# Recognition of a DUF4259 protein by a helical minibinder

The target is a DUF4259 domain-containing protein from Bacillales, and the sequence used may represent a single domain. Its binding site is strongly acidic, with aspartates and glutamates surrounding a few nonpolar and aromatic residues on helices and loops.

Target sequence: MGAWGIKAMESDEGLDLLGVIKELLPCETVDLSELMAKLRADDFLYDETVLGLAELYLEFQENGGWDYDYEEEERSLKQVRAFTADRAALEALLQHLKDIWNDIEEGSGERDLVELWQESSSWDEWRAHVQQLMEKLDARLVQER

Starting binder, 75 residues: SRARLERLLRRKRWRLKKVIPDPEEYERLLRLAREGKADEFLEVYREHLEKMPESKRARYEGGWLDVMAEEIRRQ

Computed backbone of the complex, before any changes:
């Protein structure tokens, strides 16, 4: 469905999410709560884009930036100096991942995204990726106690 | 099926709205899809895509359009 790997950032929706962030430039700080609100206003906050947010947030924290600038060199994602999130935003993101995971474990396939990956030969890898994202987010919330 | 089409439209919604920012034209595009008018859907989409700078057009093209058109034809 317009994906070339198991990560949400390896999909058409991931590329579109980068487009949303580029619309915030030249603002040097991205805030998770504000980004989620913007996505919600555009009807673009759902399971796959939530996974993409988690990937982007964690990658920024781990690497200090992203390496996704493929087409618009003058509007570089390298202009982003900080990706901030308050505790409530991180908890909301993690809760959404837990909701996806609950559907995975129940095997119900009620969520369209889960049903799609259940039919894929990459199901085990995708499931492990979702779990890793949850673990990393949870670890960050524990650190902030 | 209609469910499959709606799923595809939802997943491409941001991209469709970006290429077709006028709400009335966007709703017209959705009606074409739901009415099974794949050729007209593609024509409207590509007409709007041509209004974008050349450097940005490839970003909004790809095999997903073929998948979408095929699903529209099944309506």

The binder initially presented its arginine-rich first helix to this site, with Arg59 reaching in from the fourth helix. Every structure and binding outcome described here came from computation, not experiment. Each design was compared with the baseline, the best binder up to that point.

## R7H

The binder with R7H was predicted to be comparable to the baseline, and the mutation was set aside. Histidine still lay against target Asp112, with a hydrogen bond replacing arginine's salt bridge, while binder Arg11 gained a salt bridge to target Glu13. A full positive charge at position 7 appeared dispensable.

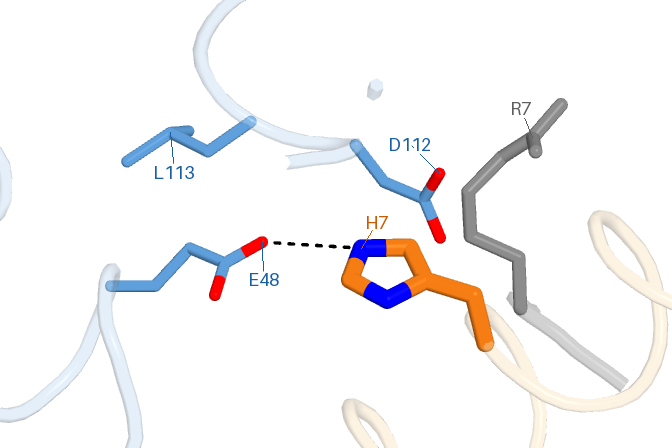
R7H beside target Glu48, Asp112 and Leu113, with the old side chain gray, the new one orange and target residues blue. Throughout, dashed lines are the polar contacts of just the one model drawn; only those that persist from model to model count as bonds in the text.

## L8Y+L30V

For L8Y+L30V, the computed verdict was an improved binder, which became the baseline. Tyr8, like the leucine before it, only grazed target Met1, and position 30 in the second helix had no lasting target contact. Binder Arg13 stopped packing against target Asp43. These contacts did not explain the gain, and neither mutation could be credited alone.

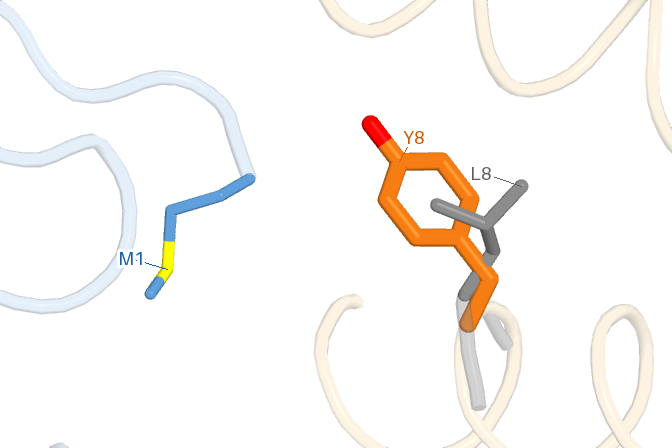
L8Y near target Met1.

## R13A

R13A was expected to bind more strongly than the baseline and was retained. Alanine gave up a salt bridge to target Asp43 and made no replacement contact, while binder Lys12 gained packing against target Asp12. The bridge may have been worth little: pairing charges costs hydration and side-chain freedom, and alanine suits a helix well.

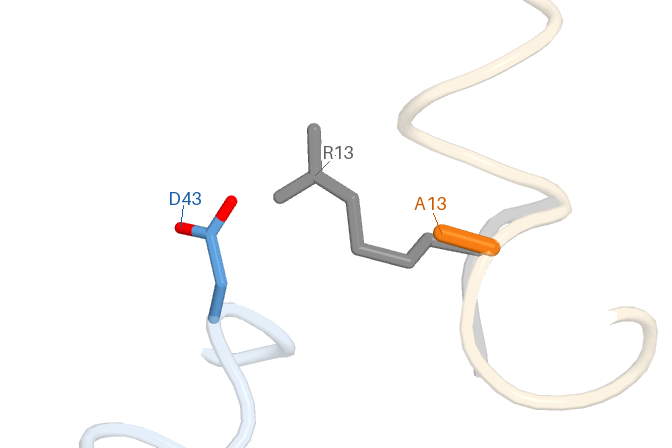
R13A near target Asp43.

## R10Y+S55N+R59S

With R10Y+S55N+R59S, the modelled grip on the target loosened, and the design was dropped. Tyr10 lay against target Asp43 and Tyr46 but lacked arginine's salt bridge to Asp43. Asn55 lost serine's glancing contact with target Glu72. Ser59 lost Arg59's salt bridge to target Asp16, along with its packing and backbone hydrogen bond to target Leu15. That loss was a plausible cause, though not isolated here.

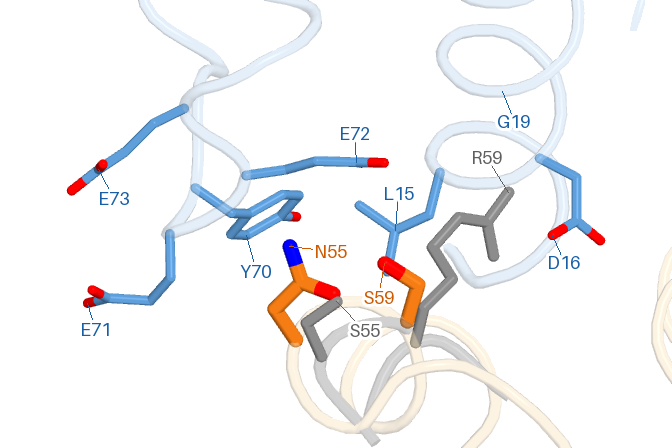
R59S and S55N with target Leu15, Asp16, Gly19 and Tyr70 through Glu73.

## L16M

Given L16M, the binder was expected to surpass the baseline, and the mutation was carried forward. Neither side chain at this first-helix position engaged the target, and binder Lys12 and Trp64 both lost packing against target Asp12. The contacts offered no explanation, although an effect within the binder was possible.

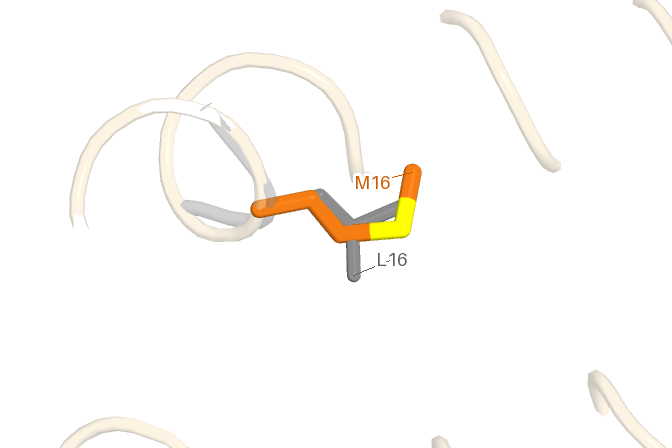
L16M, with no target residue close enough to draw.

## R11N+W14Y+Y26F

R11N+W14Y+Y26F gave a far weaker predicted binder and was discarded. Arg11 had packed against target Tyr46, formed a backbone hydrogen bond with it, and paired with target Glu48. Asparagine hydrogen-bonded to both but could not form a salt bridge.

Trp14 had covered target Asp16, Gly19, Val20, Asp42 and Phe44. Tyrosine gained a hydrogen bond to target Glu23 but lost Gly19, while position 26 stayed off the interface. The new hydrogen bonds may have been poor compensation for lost charge and ring area.

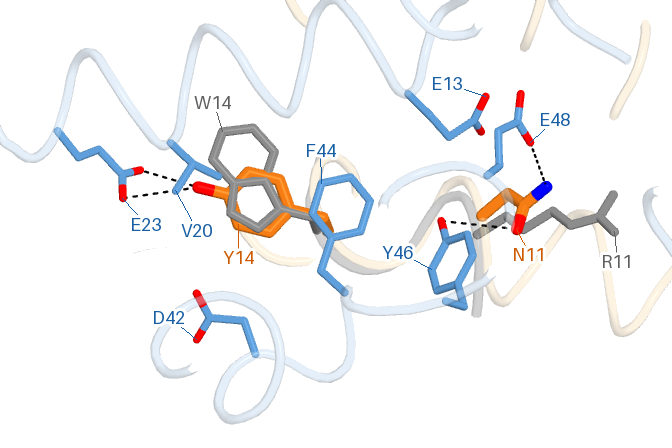
W14Y and R11N among target Glu13, Val20, Glu23, Asp42, Phe44, Tyr46 and Glu48.

## E54P

E54P was computed to yield an equivalent binder and was not adopted. Neither residue at this fourth-helix position held a target contact. Binder Arg59 came near the like-charged target Lys22, with no evident net cost.

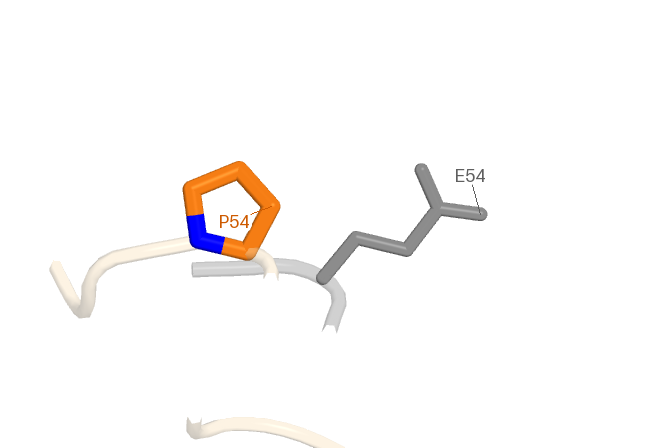
E54P, with no target residue within drawing range.

## R10E+R15M+K56R

The R10E+R15M+K56R design was expected to bind far more weakly, and the baseline stood. No reliable pose emerged, so only the former contacts could be examined. Arg15 had formed salt bridges with target Asp12 and Asp16 and a hydrogen bond to the Asp12 backbone, which methionine's side chain could not reproduce. Glu10 put a negative charge where arginine had paired with target Asp43. Either could have been responsible, whereas Lys56 had made no lasting contact.

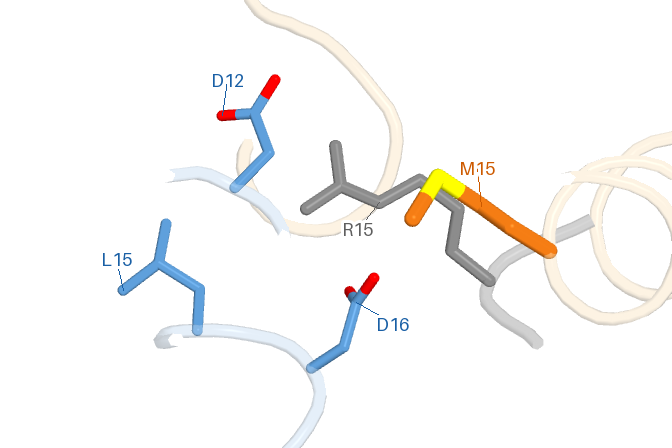
R15M with target Asp12, Leu15 and Asp16.

## R11T+W64N

With R11T+W64N, the predicted grip loosened drastically, and neither mutation was kept. The binder could not be placed with confidence. Short, neutral threonine presumably could not replace Arg11 against target Tyr46 and Glu48. Trp64 had only brushed target Asp12, but its loss might have disturbed the binder's fold.

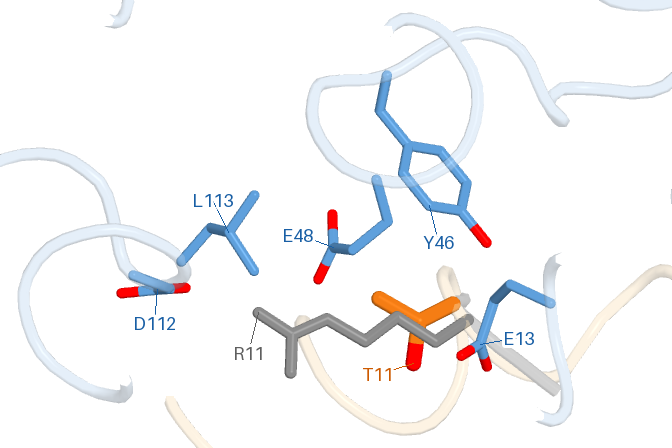
R11T, superimposed on the earlier design's pose, with target Glu13, Tyr46, Glu48, Asp112 and Leu113.

## W14T

Given W14T, the design was expected to fall far short of the baseline and was rejected. This mutation alone left no dependable pose. Tryptophan's broad ring had spread over target Gly19, Val20, Phe44 and adjacent aspartates, a surface threonine was probably much too small to cover. Trp14 thus appeared to be a nonpolar anchor within a charged interface.

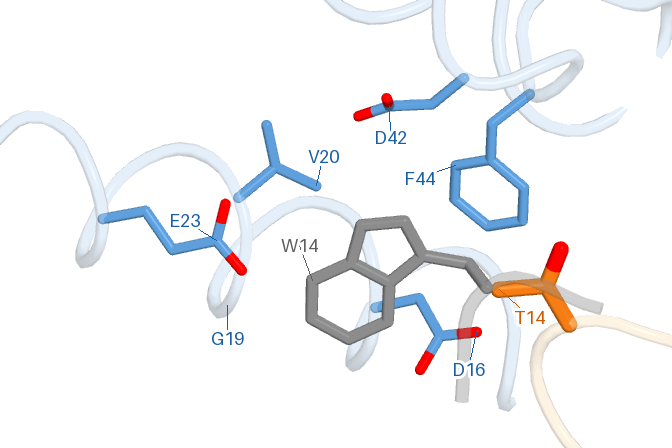
W14T with target Asp16, Gly19, Val20, Glu23, Asp42 and Phe44.

## R59Q

The binder with R59Q was predicted to be weaker than the baseline, so arginine stayed. Glutamine merely skimmed target Gly19, losing the salt bridge to target Asp16 and the packing and hydrogen bond at Leu15. Polarity alone seemed insufficient without arginine's reach and charge, consistent with the earlier Ser59 design.

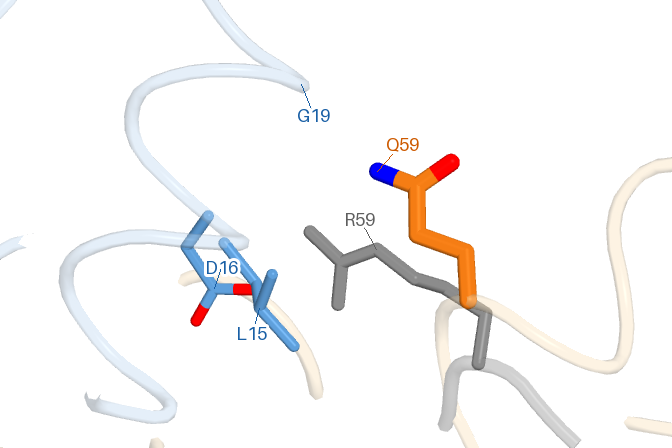
R59Q with target Leu15, Asp16 and Gly19.

## R11Q+K56R+R59K

For R11Q+K56R+R59K, the computed verdict was a severely impaired binder, and the design was abandoned. Gln11 preserved the interactions with target Tyr46 and touched target Glu13, but lost the salt bridge to Glu48. Position 56 remained uninvolved. Lys59 held none of arginine's contacts despite its charge, suggesting that the guanidinium group itself mattered, although the penalty could not be apportioned.

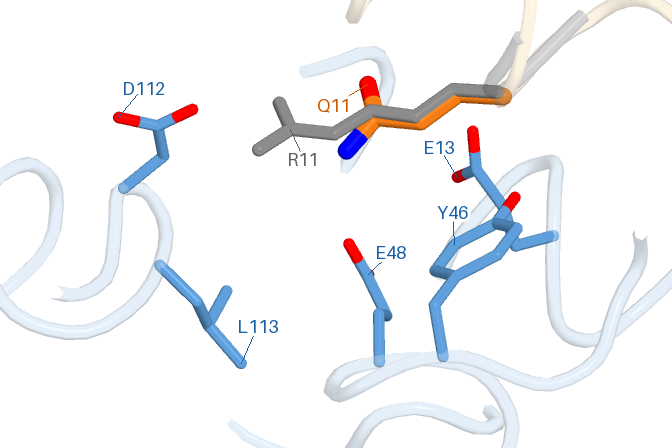
R11Q with target Glu13, Tyr46, Glu48, Asp112 and Leu113.

## R7K

R7K was expected to bind on par with the baseline and was not carried forward. Lysine reproduced both the packing and the salt bridge at target Asp112. As with histidine, this position seemed to accept different hydrogen-bond donors.

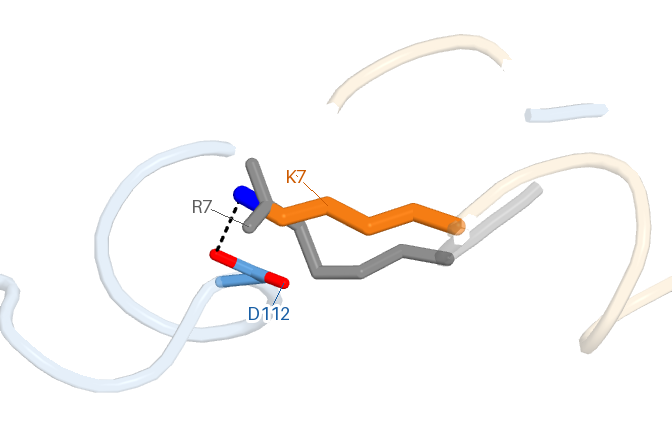
R7K beside target Asp112.

## R11M+W14Y+Y26L

With R11M+W14Y+Y26L, the modelled grip loosened sharply, leaving the baseline unchanged. Met11 lay against target Leu116 instead of Tyr46 and Glu48. Tyr14 missed target Gly19 and Val20, and position 26 again made no contact. Binder Arg7 switched its salt bridge from target Asp112 to Glu115, and binder Arg10 from Asp43 to Asp112. The helix appeared to have slipped, perhaps because positions 11 and 14 no longer held it.

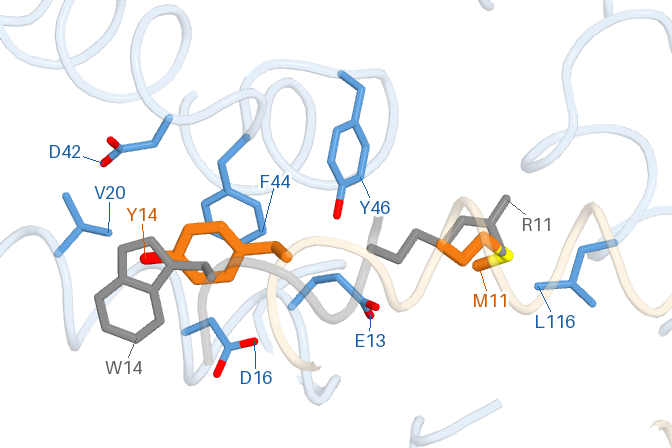
W14Y and R11M with target Glu13, Asp16, Val20, Asp42, Phe44, Tyr46 and Leu116.

## R7E+K12R+R15Y

Given R7E+K12R+R15Y, the design was expected to fall far below the baseline and was discarded. Its pose was uncertain. Glu7 would probably repel target Asp112, and Tyr15 could not supply Arg15's salt bridges to target Asp12 and Asp16. Arg12 retained the charge with which lysine had engaged target Asp12 and Glu13, but its own effect was unknown.

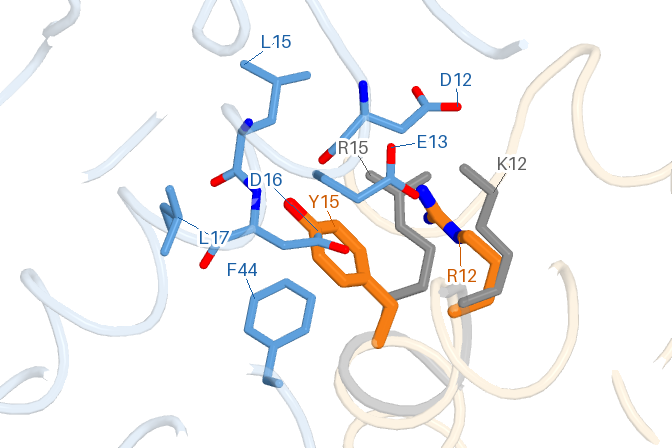
R15Y and K12R, superimposed on the earlier design's pose, with target Asp12, Glu13, Leu15, Asp16, Leu17 and Phe44.

## R7H+R10M+E43R

The binder with R7H+R10M+E43R was predicted to be stronger and became the baseline. His7 packed against target Asp112 and exchanged that salt bridge for a hydrogen bond to target Glu48. Met10 lost the bridge to target Asp43 but still rested on Tyr46, a suitable partner for its nonpolar chain. Binder Arg43, in the third helix, made no contact, though its charge might have complemented the acidic target from afar.

Elsewhere, binder Arg4 paired with target Glu119, Tyr8 settled against Met1, and Arg11 against Glu13. R7H alone had been neutral on the starting binder, and no single mutation could be credited here.

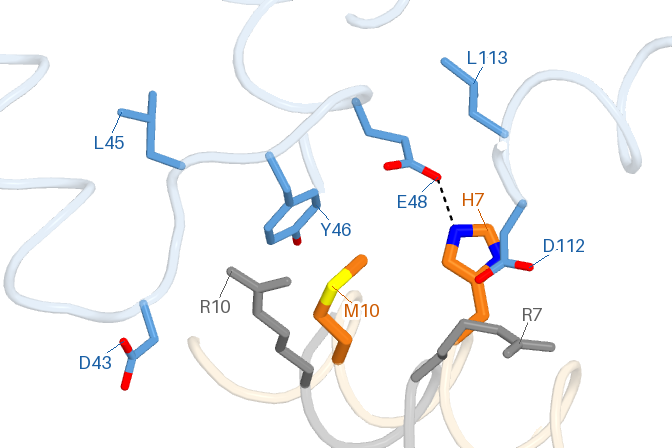
R7H and R10M with target Asp43, Leu45, Tyr46, Glu48, Asp112 and Leu113.

## What the target asks of a binder

The best design carried R7H+L8Y+R10M+R13A+L16M+L30V+E43R. It was predicted to bind far better than the starting binder, with a confidently modelled interface.

Final sequence: SRARLEHYLMRKAWRMKKVIPDPEEYERLVRLAREGKADEFLRVYREHLEKMPESKRARYEGGWLDVMAEEIRRQ

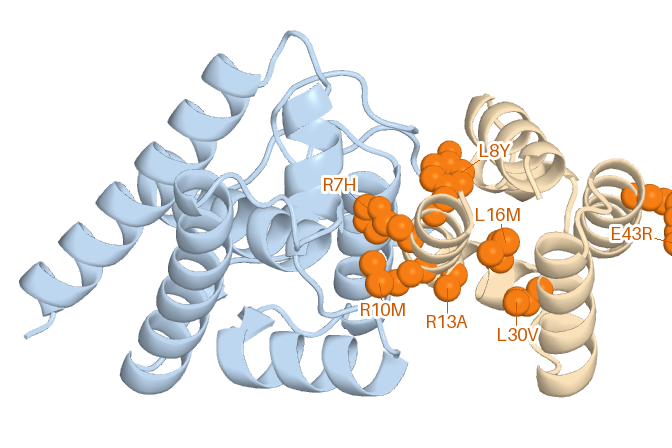
The final complex, with the target pale blue, the binder pale orange and side chains differing from the start as orange spheres.

The predictions favored a helix anchored by Trp14 over target Gly19, Val20 and Phe44, with Arg15 at target Asp12 and Asp16, and Arg11 beside target Tyr46 and Glu48. Every design replacing one of these fared far worse, although only Trp14 was changed alone. Binder Lys12, Lys18 and Arg4 added salt bridges to target Asp12 and Glu13, to Glu23, and to Glu119, respectively. Arginine was also preferred at position 59, though it was not among the final model's contacts.

The predictions allowed more freedom nearby: arginine, lysine or histidine at binder position 7, methionine at 10 against target Tyr46, and alanine at 13. Salt bridges to target Asp43 appeared expendable. They argued against shrinking Trp14, neutralizing Arg11, Arg15 or Arg59 and, more tentatively, placing acidic residues at positions 7 and 10.